Student: The feature that stands out in this site is a tryptophan, in a target loop just past the end of a strand. The target is a peptidase from Peribacillus simplex, and the binder is a small designed protein.
Target sequence: MVCPISACTPTLNLRRLGLRRFSLPLDWVYTESFAEVARLYKNQFKGYMELKNLTLVDGSGTYFDDDVDINAVNTYLVRDNHYKVTSVHDFPILPDKEWFETYPDFKENSDKRIARFNETINNSDSILFVRWSTKSDQAYLFQQEMQDMLKEKEFTVLINISPLG
Starting binder sequence: ERTYIFTVTGPDPASFALGFGPGTFVFIVRDEDDGNDYTVILRQLSEDDPNDYEATLRRLDDPDDVVSRRVTVIFLDPPPQ

Predicted starting complex, target first:
């Protein structure tokens, strides 16, 4: 039986490539505050995740391969001390490799994600920013900073605050 | 032209944690500027552009006050696990 390469090339690989192609830079990271996110966007990601600013943080995450239930590769937690952002899912723990050996691949993917973010912002008529956890005063600071950057572009901020709110 | 801030007011935030990628999110939110509560439904329009959504906003105390619009959704952090 002859299996066409496209039929034997796993559909999962195409889906995973599609997912990575469409990911934005903050989809898979922990950010410590809304203010740091606004600063990152206003600086146009200058200096983001530069190797000299990265340190390991205690703990580990899991590498997300896809929605299929498979054994996940564990990841290092890597913090950018300049922007106070922690990568949870980008630096796989691999046999016989130091954490920084995968940095060139990460940097290439990160640069693509940043380019997509810029293109997405530029092409959008209306943007909805969603942050799951923050205080409302940090949301107003983000609104102020982003208004200066986005100028005439309409945007909305949706935040998840304490249930007592 | 104006920016808005909505606060999720639902009793269980897990009800809106359907994932980062394609899908539908439903929130009960408060607009901090006008003080009204809304149901917000974010429905992804295609898998080819995972940031392209239809946002439907329905006022809780006036169900005839419904608007929908196309928005680009940018998540600033992952939802809680």
């Amino acid at each position: 039986m002859v299996c066409p390469i496209s039929a034997c090339t796993p559909t999962l690989n195409l889906r995973r490539l599609g997912l990575r192609r469409f990911s934005l830079p903050l989809d898979w990271v922990y950010t410590e505050s809304f203010a740091e996110v606004a600063r990152l966007y206003k600086n146009q990601f200058k200096g983001y995740m530069e190797l000299k600013n990265l340190t390991l943080v205690d703990g580990s995450g899991t590498y997300f391969d896809d929605d299929v239930d498979i054994n996940a590769v564990n990841t290092y937690l890597v913090r950018d001390n300049h922007y106070k952002v922690t990568s949870v899912h980008d630096f796989p723990i691999l046999p016989d490799k130091e954490w920084f050996e995968t940095y060139p691949d990460f940097k290439e993917n990160s640069d693509k994600r940043i380019a997509r973010f810029n293109e997405t912002i530029n092409n959008s008529d209306s943007i909805l920013f969603v942050r799951w956890s923050t205080k409302s005063d940090q949301a107003y600071l983000f609104q102020q900073e982003m208004q200066d950057m986005l100028k005439e572009k309409e945007f909305t901020v949706l935040i998840n605050i304490s249930p007592l709110g | 032209e104006r920016t808005y801030i909505f606060t999720v007011t639902g009793p269980d935030p897990a009800s809106f944690a359907l994932g980062f990628g394609p899908g539908t999110f439903v929130f009960i939110v408060r607009d901090e500027d006008d003080g009204n509560d809304y149901t917000v439904i974010l429905r992804q329009l295609s898998e080819d552009d995972p940031n392209d959504y239809e946002a439907t906003l329905r006022r809780l105390d006036d169900p005839d006050d419904v608007v929908s619009r196309r928005v680009t959704v940018i998540f600033l952090d992952p939802p809680p696990q």
That tryptophan is the target's W132. What does the starting binder do around it?

Tutor: The binder's F25, F27, F75, P79 and P80 all pack on W132, and binder D77 hydrogen-bonds to its backbone and pairs with the target's R131 by charge. Nearby, binder strand 5 runs along target residues 126 to 130, and binder strand 1 along 155 to 159. Keep in mind that all the structures and binding outcomes we discuss are computed predictions; none has been measured.

Student: Trial 1 joins T3S, in binder strand 1, with P78K, in the loop near the binder's C-terminus. In which direction do they shift affinity?

Tutor: Upward, by a large predicted margin, so both swaps enter the parent sequence. T3 packs on target Q143 and F155, with a backbone hydrogen bond to Q143. S3 keeps that packing, and its side chain now hydrogen-bonds to Q143 and Q147. P78 touches only V29, whereas K78 lies against W28, V29, Y30, V88 and H89 and adds backbone pairing with V29. A likely reason is reach: lysine's long chain can cover more surface than proline's compact ring. The swaps come together, so their shares are unknown.

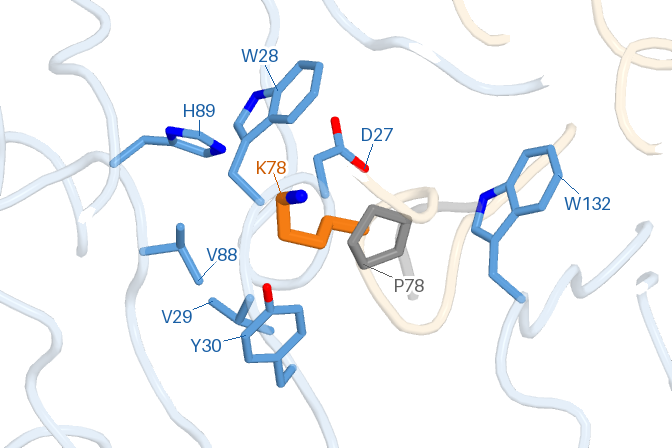
P78K in close-up, with the old side chain in gray, the new one in orange and target residues, including W28, V29, Y30, V88 and H89, in blue. Here and below, any dashes link polar atoms that lie close in one sampled model; some don't hold up in repeat predictions, and the text doesn't count them.

Student: Trial 2 tries F16Y, in the binder's short helix, and D77E, in the C-terminal loop. Would that variant bind weaker than the parent sequence, or stronger?

Tutor: Much weaker, by prediction, so the parent sequence stays. In the parent, D77 pairs with R131, hydrogen-bonds to the backbone of W132 and S133, and packs on T31, R131 and W132. F16 has no steady contact. The variant has no reliable predicted placement, so its new contacts can't be read. Glutamate keeps the charge but is longer, and perhaps it doesn't fit where aspartate does. F16Y could also contribute.

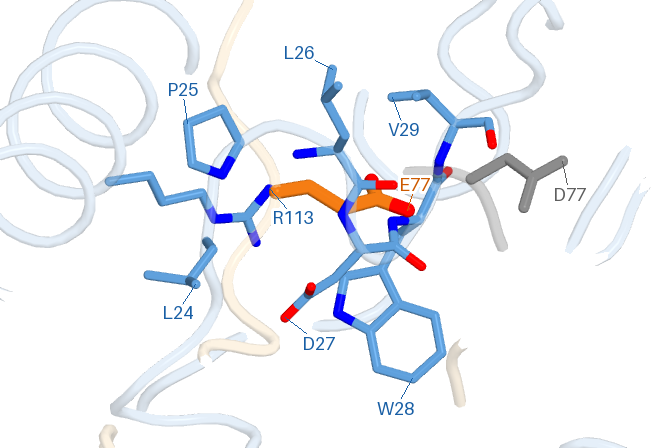
D77E, with the variant laid onto the earlier design's pose, near target residues L26, D27, W28 and V29.

Student: Trial 3 combines V8I, in strand 1, with L76F, just after strand 5. Claim: this variant is a better binder than the parent sequence. Agree?

Tutor: Disagree; it is predicted to bind worse, and the parent sequence is kept. L76 sits among target F34, Y41, F129, V130, R131 and F142. F76 gains V37 but loses its packing on Y41 and V130, along with a backbone hydrogen bond to T31. I8 still packs on L158 but no longer on N160. The bulkier ring may suit this nonpolar pocket less well than leucine, though V8I shares the blame.

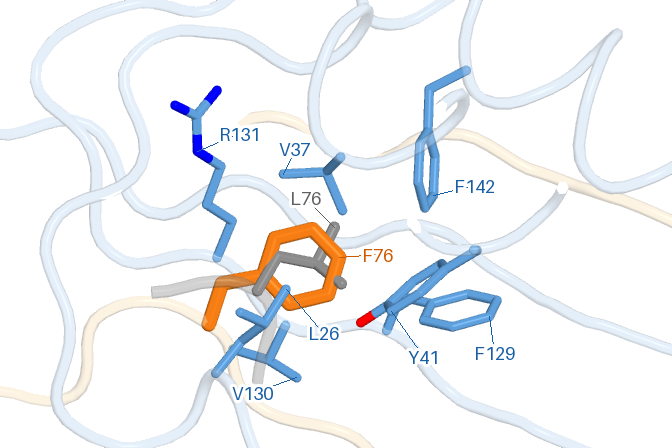
L76F beside target residues V37, Y41, F129, V130, R131 and F142.

Student: Trial 4 has F16L in the helix and D77T in the loop. Does the pair make the binder stickier?

Tutor: No, less sticky, according to the prediction; neither swap is kept. T77 hydrogen-bonds to T31 and still packs on R131, but the charge pair with R131 and the contacts with W132 and S133 are gone. Threonine is uncharged, so it can't replace aspartate's attraction to arginine, which probably matters here. Residue 16 has no steady contact before or after, though its part can't be excluded.

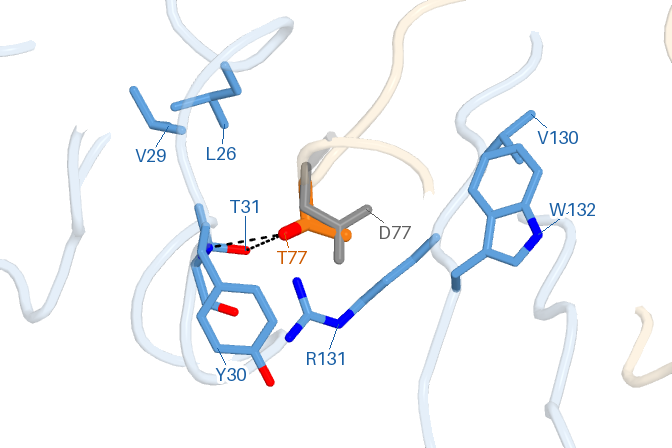
D77T near target residues T31, V130, R131 and W132.

Student: Trial 5 changes both ends of the binder: E1Y and P80Q. Positive, negative or null for affinity?

Tutor: Negative, most likely, so the parent sequence stands. The contacts explain little. Residue 1 has no steady contact in either version, and residue 80 packs on W132 both as proline and as glutamine. Elsewhere, R2 gains packing on E152 while Y4 loses its packing on E154. The cause stays open.

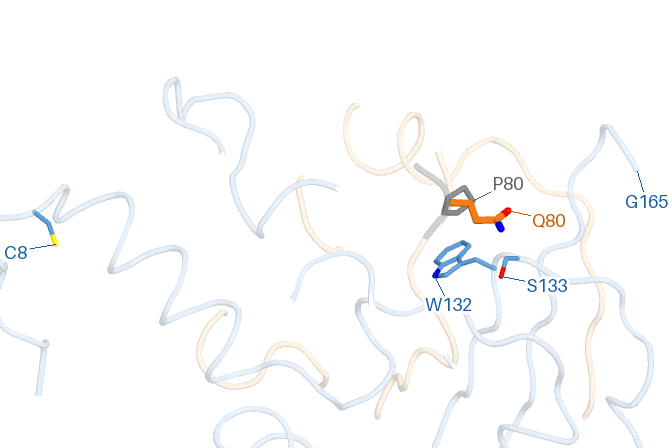
P80Q near target residues W132 and S133.

Student: Trial 6 puts E1M, at the N-terminus, with L76F. Weaker or stronger?

Tutor: Weaker, as modelled, and the parent sequence is unchanged. M1 only grazes E154. F76 again gains V37 and loses V130 and the backbone link to T31, though this time it keeps Y41. Binder I5 also loses I159, and V8 loses L158. An awkward fit for the larger ring remains a reasonable inference, but E1M was changed too.

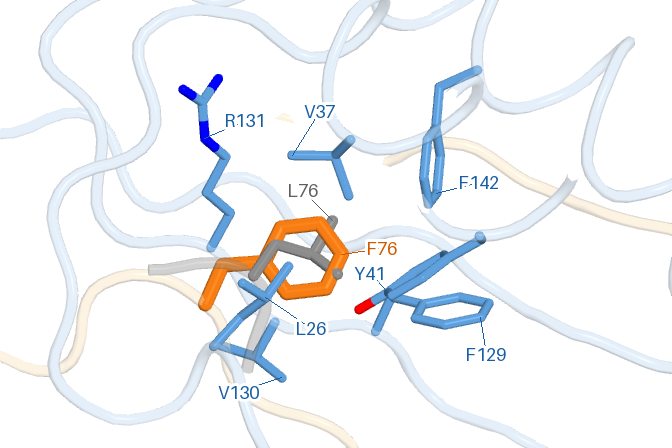
L76F, this time alongside E1M, with target residues V37, Y41, F129 and F142 in view.

Student: Trial 7 reverses an earlier change with S3T and adds D77T. Which way does affinity move?

Tutor: Downward, by prediction, so S3 and D77 both stay. T3 loses the hydrogen bonds to Q143 and Q147 and packs on Y140 instead. T77 hydrogen-bonds to the backbone of V29 and T31 but gives up the charge pair with R131 and its hold on W132. The whole binder also shifts, and strand 1 loses some backbone pairing with F155. Losing the charge pair is a plausible cause, but the trial can't separate it from S3T.

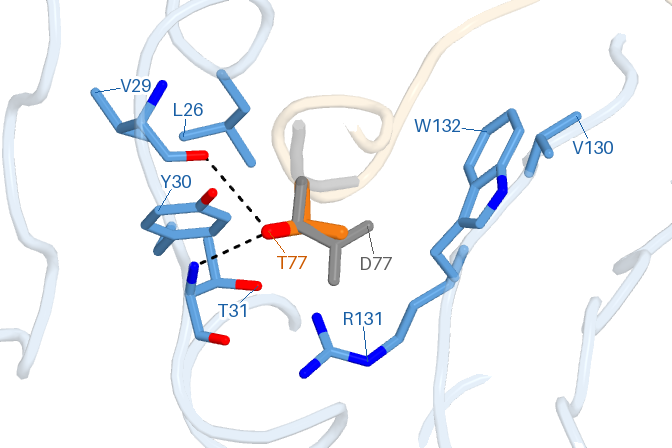
D77T, this time alongside S3T, near target residues V29, T31, R131 and W132.

Student: Trial 8 sets L76F beside P80Q. Weaker than the parent sequence, or stronger?

Tutor: Weaker, most likely, so neither is carried forward. F76 trades V130 for V37 once more, and Q80 leaves W132 for H89. The binder shifts, and D77 no longer packs on R131. Proline offers W132 a nonpolar face, which polar glutamine may not match. How much each swap costs is unresolved.

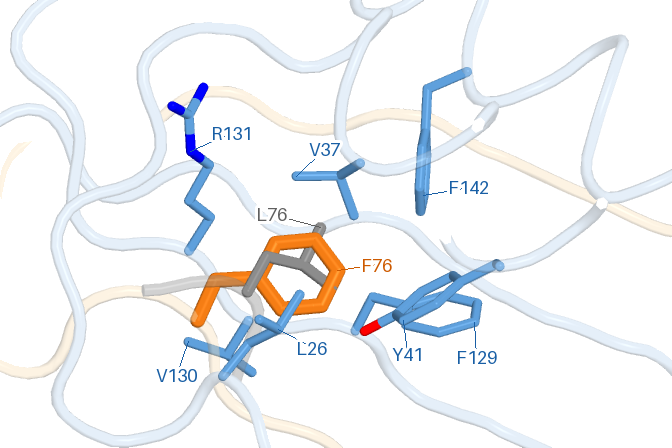
L76F, this time alongside P80Q, with target residues V37, F129, V130 and F142 in view.

Student: Trial 9 takes Y53S, in strand 4, and R69F, in strand 5. Claim: it binds better than the parent sequence. Agree?

Tutor: Disagree; it is predicted to bind worse, and the parent sequence remains. R69 forms a salt bridge with target E154, while F69 has no steady contact. Phenylalanine carries no charge to answer glutamate, which is the likeliest reason. Residue 53 doesn't steadily touch the target in either form.

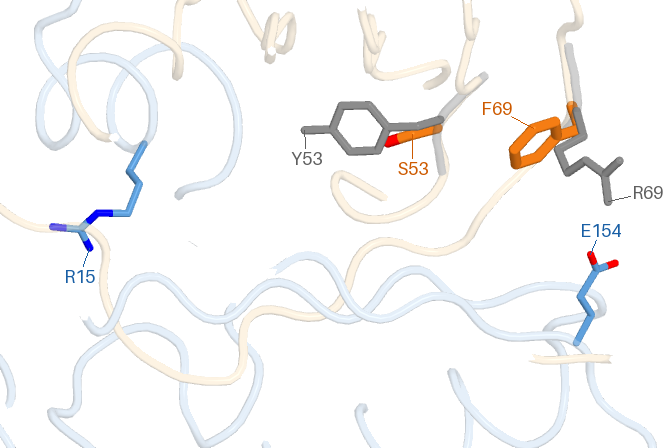
R69F and Y53S, with target residues R15 and E154 shown.

Student: Trial 10 places D49F and N51V in the loop between strands 3 and 4. Stickier?

Tutor: No, far less sticky by prediction, so both are dropped. In the parent, D49 forms a salt bridge with target R116, and N51 hydrogen-bonds to R116 and packs on L24. The variant has no trustworthy pose, so its replacement contacts are unknown. Nonpolar side chains can't supply those polar links to arginine, which may be the problem.

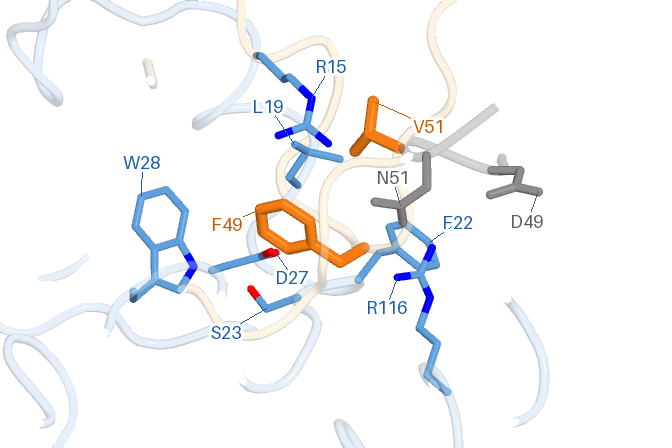
D49F and N51V, with the variant laid onto the earlier design's pose, near target residues F22, S23 and R116.

Student: Trial 11 uses Y4R, in strand 1, and T72A, in strand 5. Positive, negative or null?

Tutor: Positive, most likely: a plain predicted gain, and both swaps join the parent sequence. R4 keeps the backbone pairing with F155 and V157 and the packing on T156, but loses E154. A72 keeps the backbone pairing with S126 and L128 while giving up T72's hydrogen bond to S124. Small gains appear elsewhere: R2 on E152, V71 on S126 and I74 on T120. The contacts don't clearly account for the improvement or show which swap drives it.

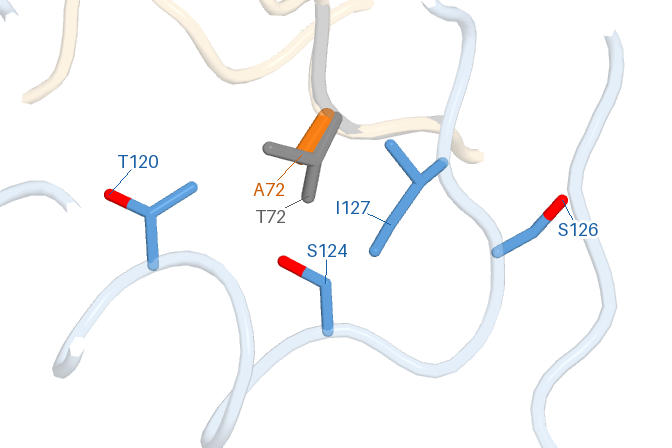
T72A near target residues S124, S126 and I127.

Student: Trial 12 brings E32F, in a loop, and Q44R, in strand 3. Weaker or stronger?

Tutor: Stronger, by prediction, and both swaps are carried forward. E32 hardly meets Y140, whereas F32 packs on S136, A139 and Y140. An aromatic ring probably suits this patch better than a charged glutamate. Residue 44 has no steady contact before or after, so the contacts give no reason to credit Q44R, though they don't rule it out.

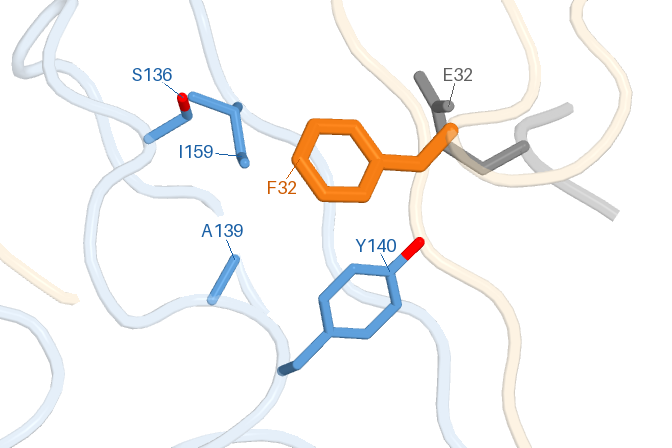
E32F near target residues S136, A139 and Y140.

Student: Trial 13 has T9F, near the end of strand 1, and D77F. In which direction does affinity go?

Tutor: Sharply downward, as computed, so the parent sequence holds. F77 merely brushes Y30 and R131, losing the charge pair and the hydrogen bonds to the backbone of W132 and S133. Phenylalanine can do neither job with its side chain, a likely reason for the drop. F9 makes no steady contact, but its effect wasn't tested alone.

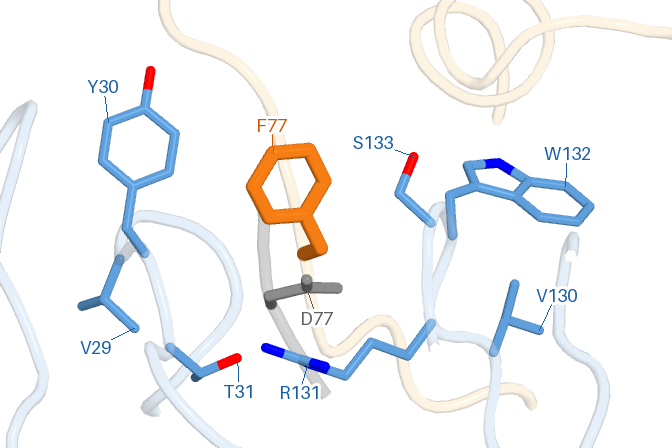
D77F near target residues Y30, R131, W132 and S133.

Student: Trial 14 combines N51D, in the loop, with A72G, in strand 5. Weaker or stronger than the parent sequence?

Tutor: Probably neither; the two are predicted to be roughly equal, and the parent sequence is retained. D51 gains a salt bridge with target R20, as opposite charges allow. G72 keeps the same backbone pairing with S126 and L128. The new charge pair brings no visible net benefit, and a small cost from A72G could be hiding one.

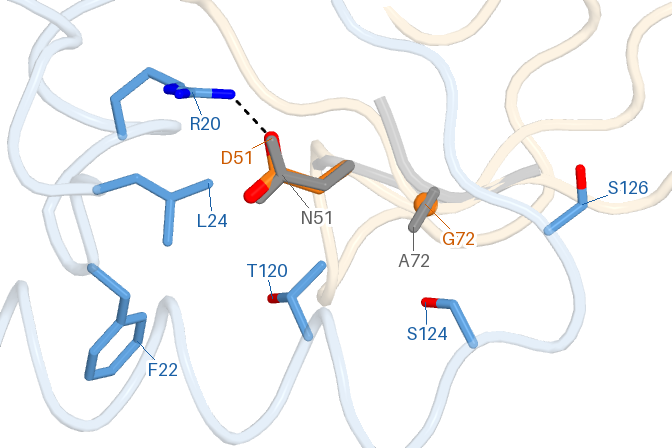
A72G and N51D, with target residues R20, L24, S126 and others shown.

Student: Trial 15 puts I5D in strand 1 and F27Y in strand 2. Claim: it is a better binder. Agree?

Tutor: Disagree; it is predicted to bind much worse, and neither swap is kept. I5 packs on A139, Y140, Q143, V157 and I159, while D5 has no steady contact. A charged side chain is poorly suited to such a largely nonpolar pocket, the probable main reason. F27 also loses L158 as tyrosine, and the binder shifts.

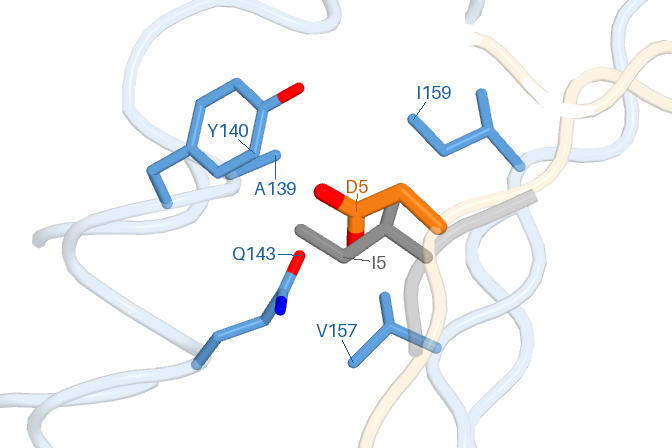
I5D near target residues A139, Y140, V157 and I159.

Student: So which design finishes best?

Tutor: The one from trial 12, carrying T3S, Y4R, E32F, Q44R, T72A and P78K. It is predicted to bind far better than the start.
Final binder sequence: ERSRIFTVTGPDPASFALGFGPGTFVFIVRDFDDGNDYTVILRRLSEDDPNDYEATLRRLDDPDDVVSRRVAVIFLDKPPQ

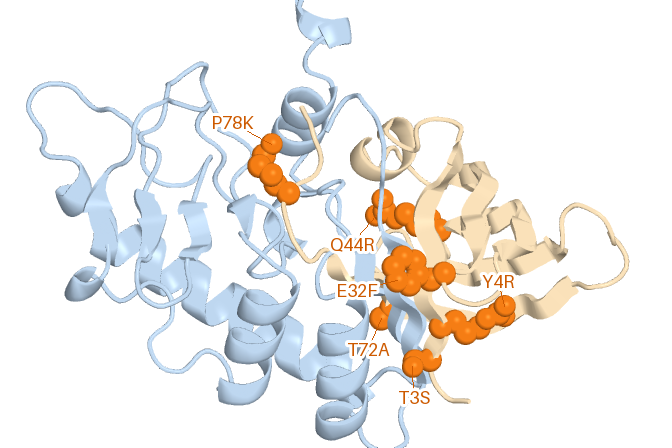
The whole final complex, with the target in pale blue, the binder in pale orange and the side chains that differ from the start as orange spheres.

Student: What does this target want from a binder?

Tutor: The predictions favor two strands that pair with the target's backbone, plus well-matched side chains around them. At binder position 77, keep aspartate for R131 and the backbone of W132: glutamate, threonine and phenylalanine all come out worse, though always with a partner swap. At 76, leucine is favored in the pocket around F34, F129 and F142; every trial with phenylalanine there loses ground, again never alone. At 5, keep a nonpolar side chain such as isoleucine and avoid a buried charge. At 69, a positive charge answers E154.

Student: And the remaining positions?

Tutor: Serine at 3 and lysine at 78 are favored, as is an aromatic at 32 against Y140, each with some doubt because the swaps came in pairs. Proline at 80 looks safer than glutamine beside W132. In the loop at 49 and 51, avoid replacing both polar residues with nonpolar ones; aspartate at 51 seems tolerated. At 72, a small alanine serves, since the backbone does the pairing. Above all, match charge with charge at R131 and E154, and fill the nonpolar pockets without overfilling them.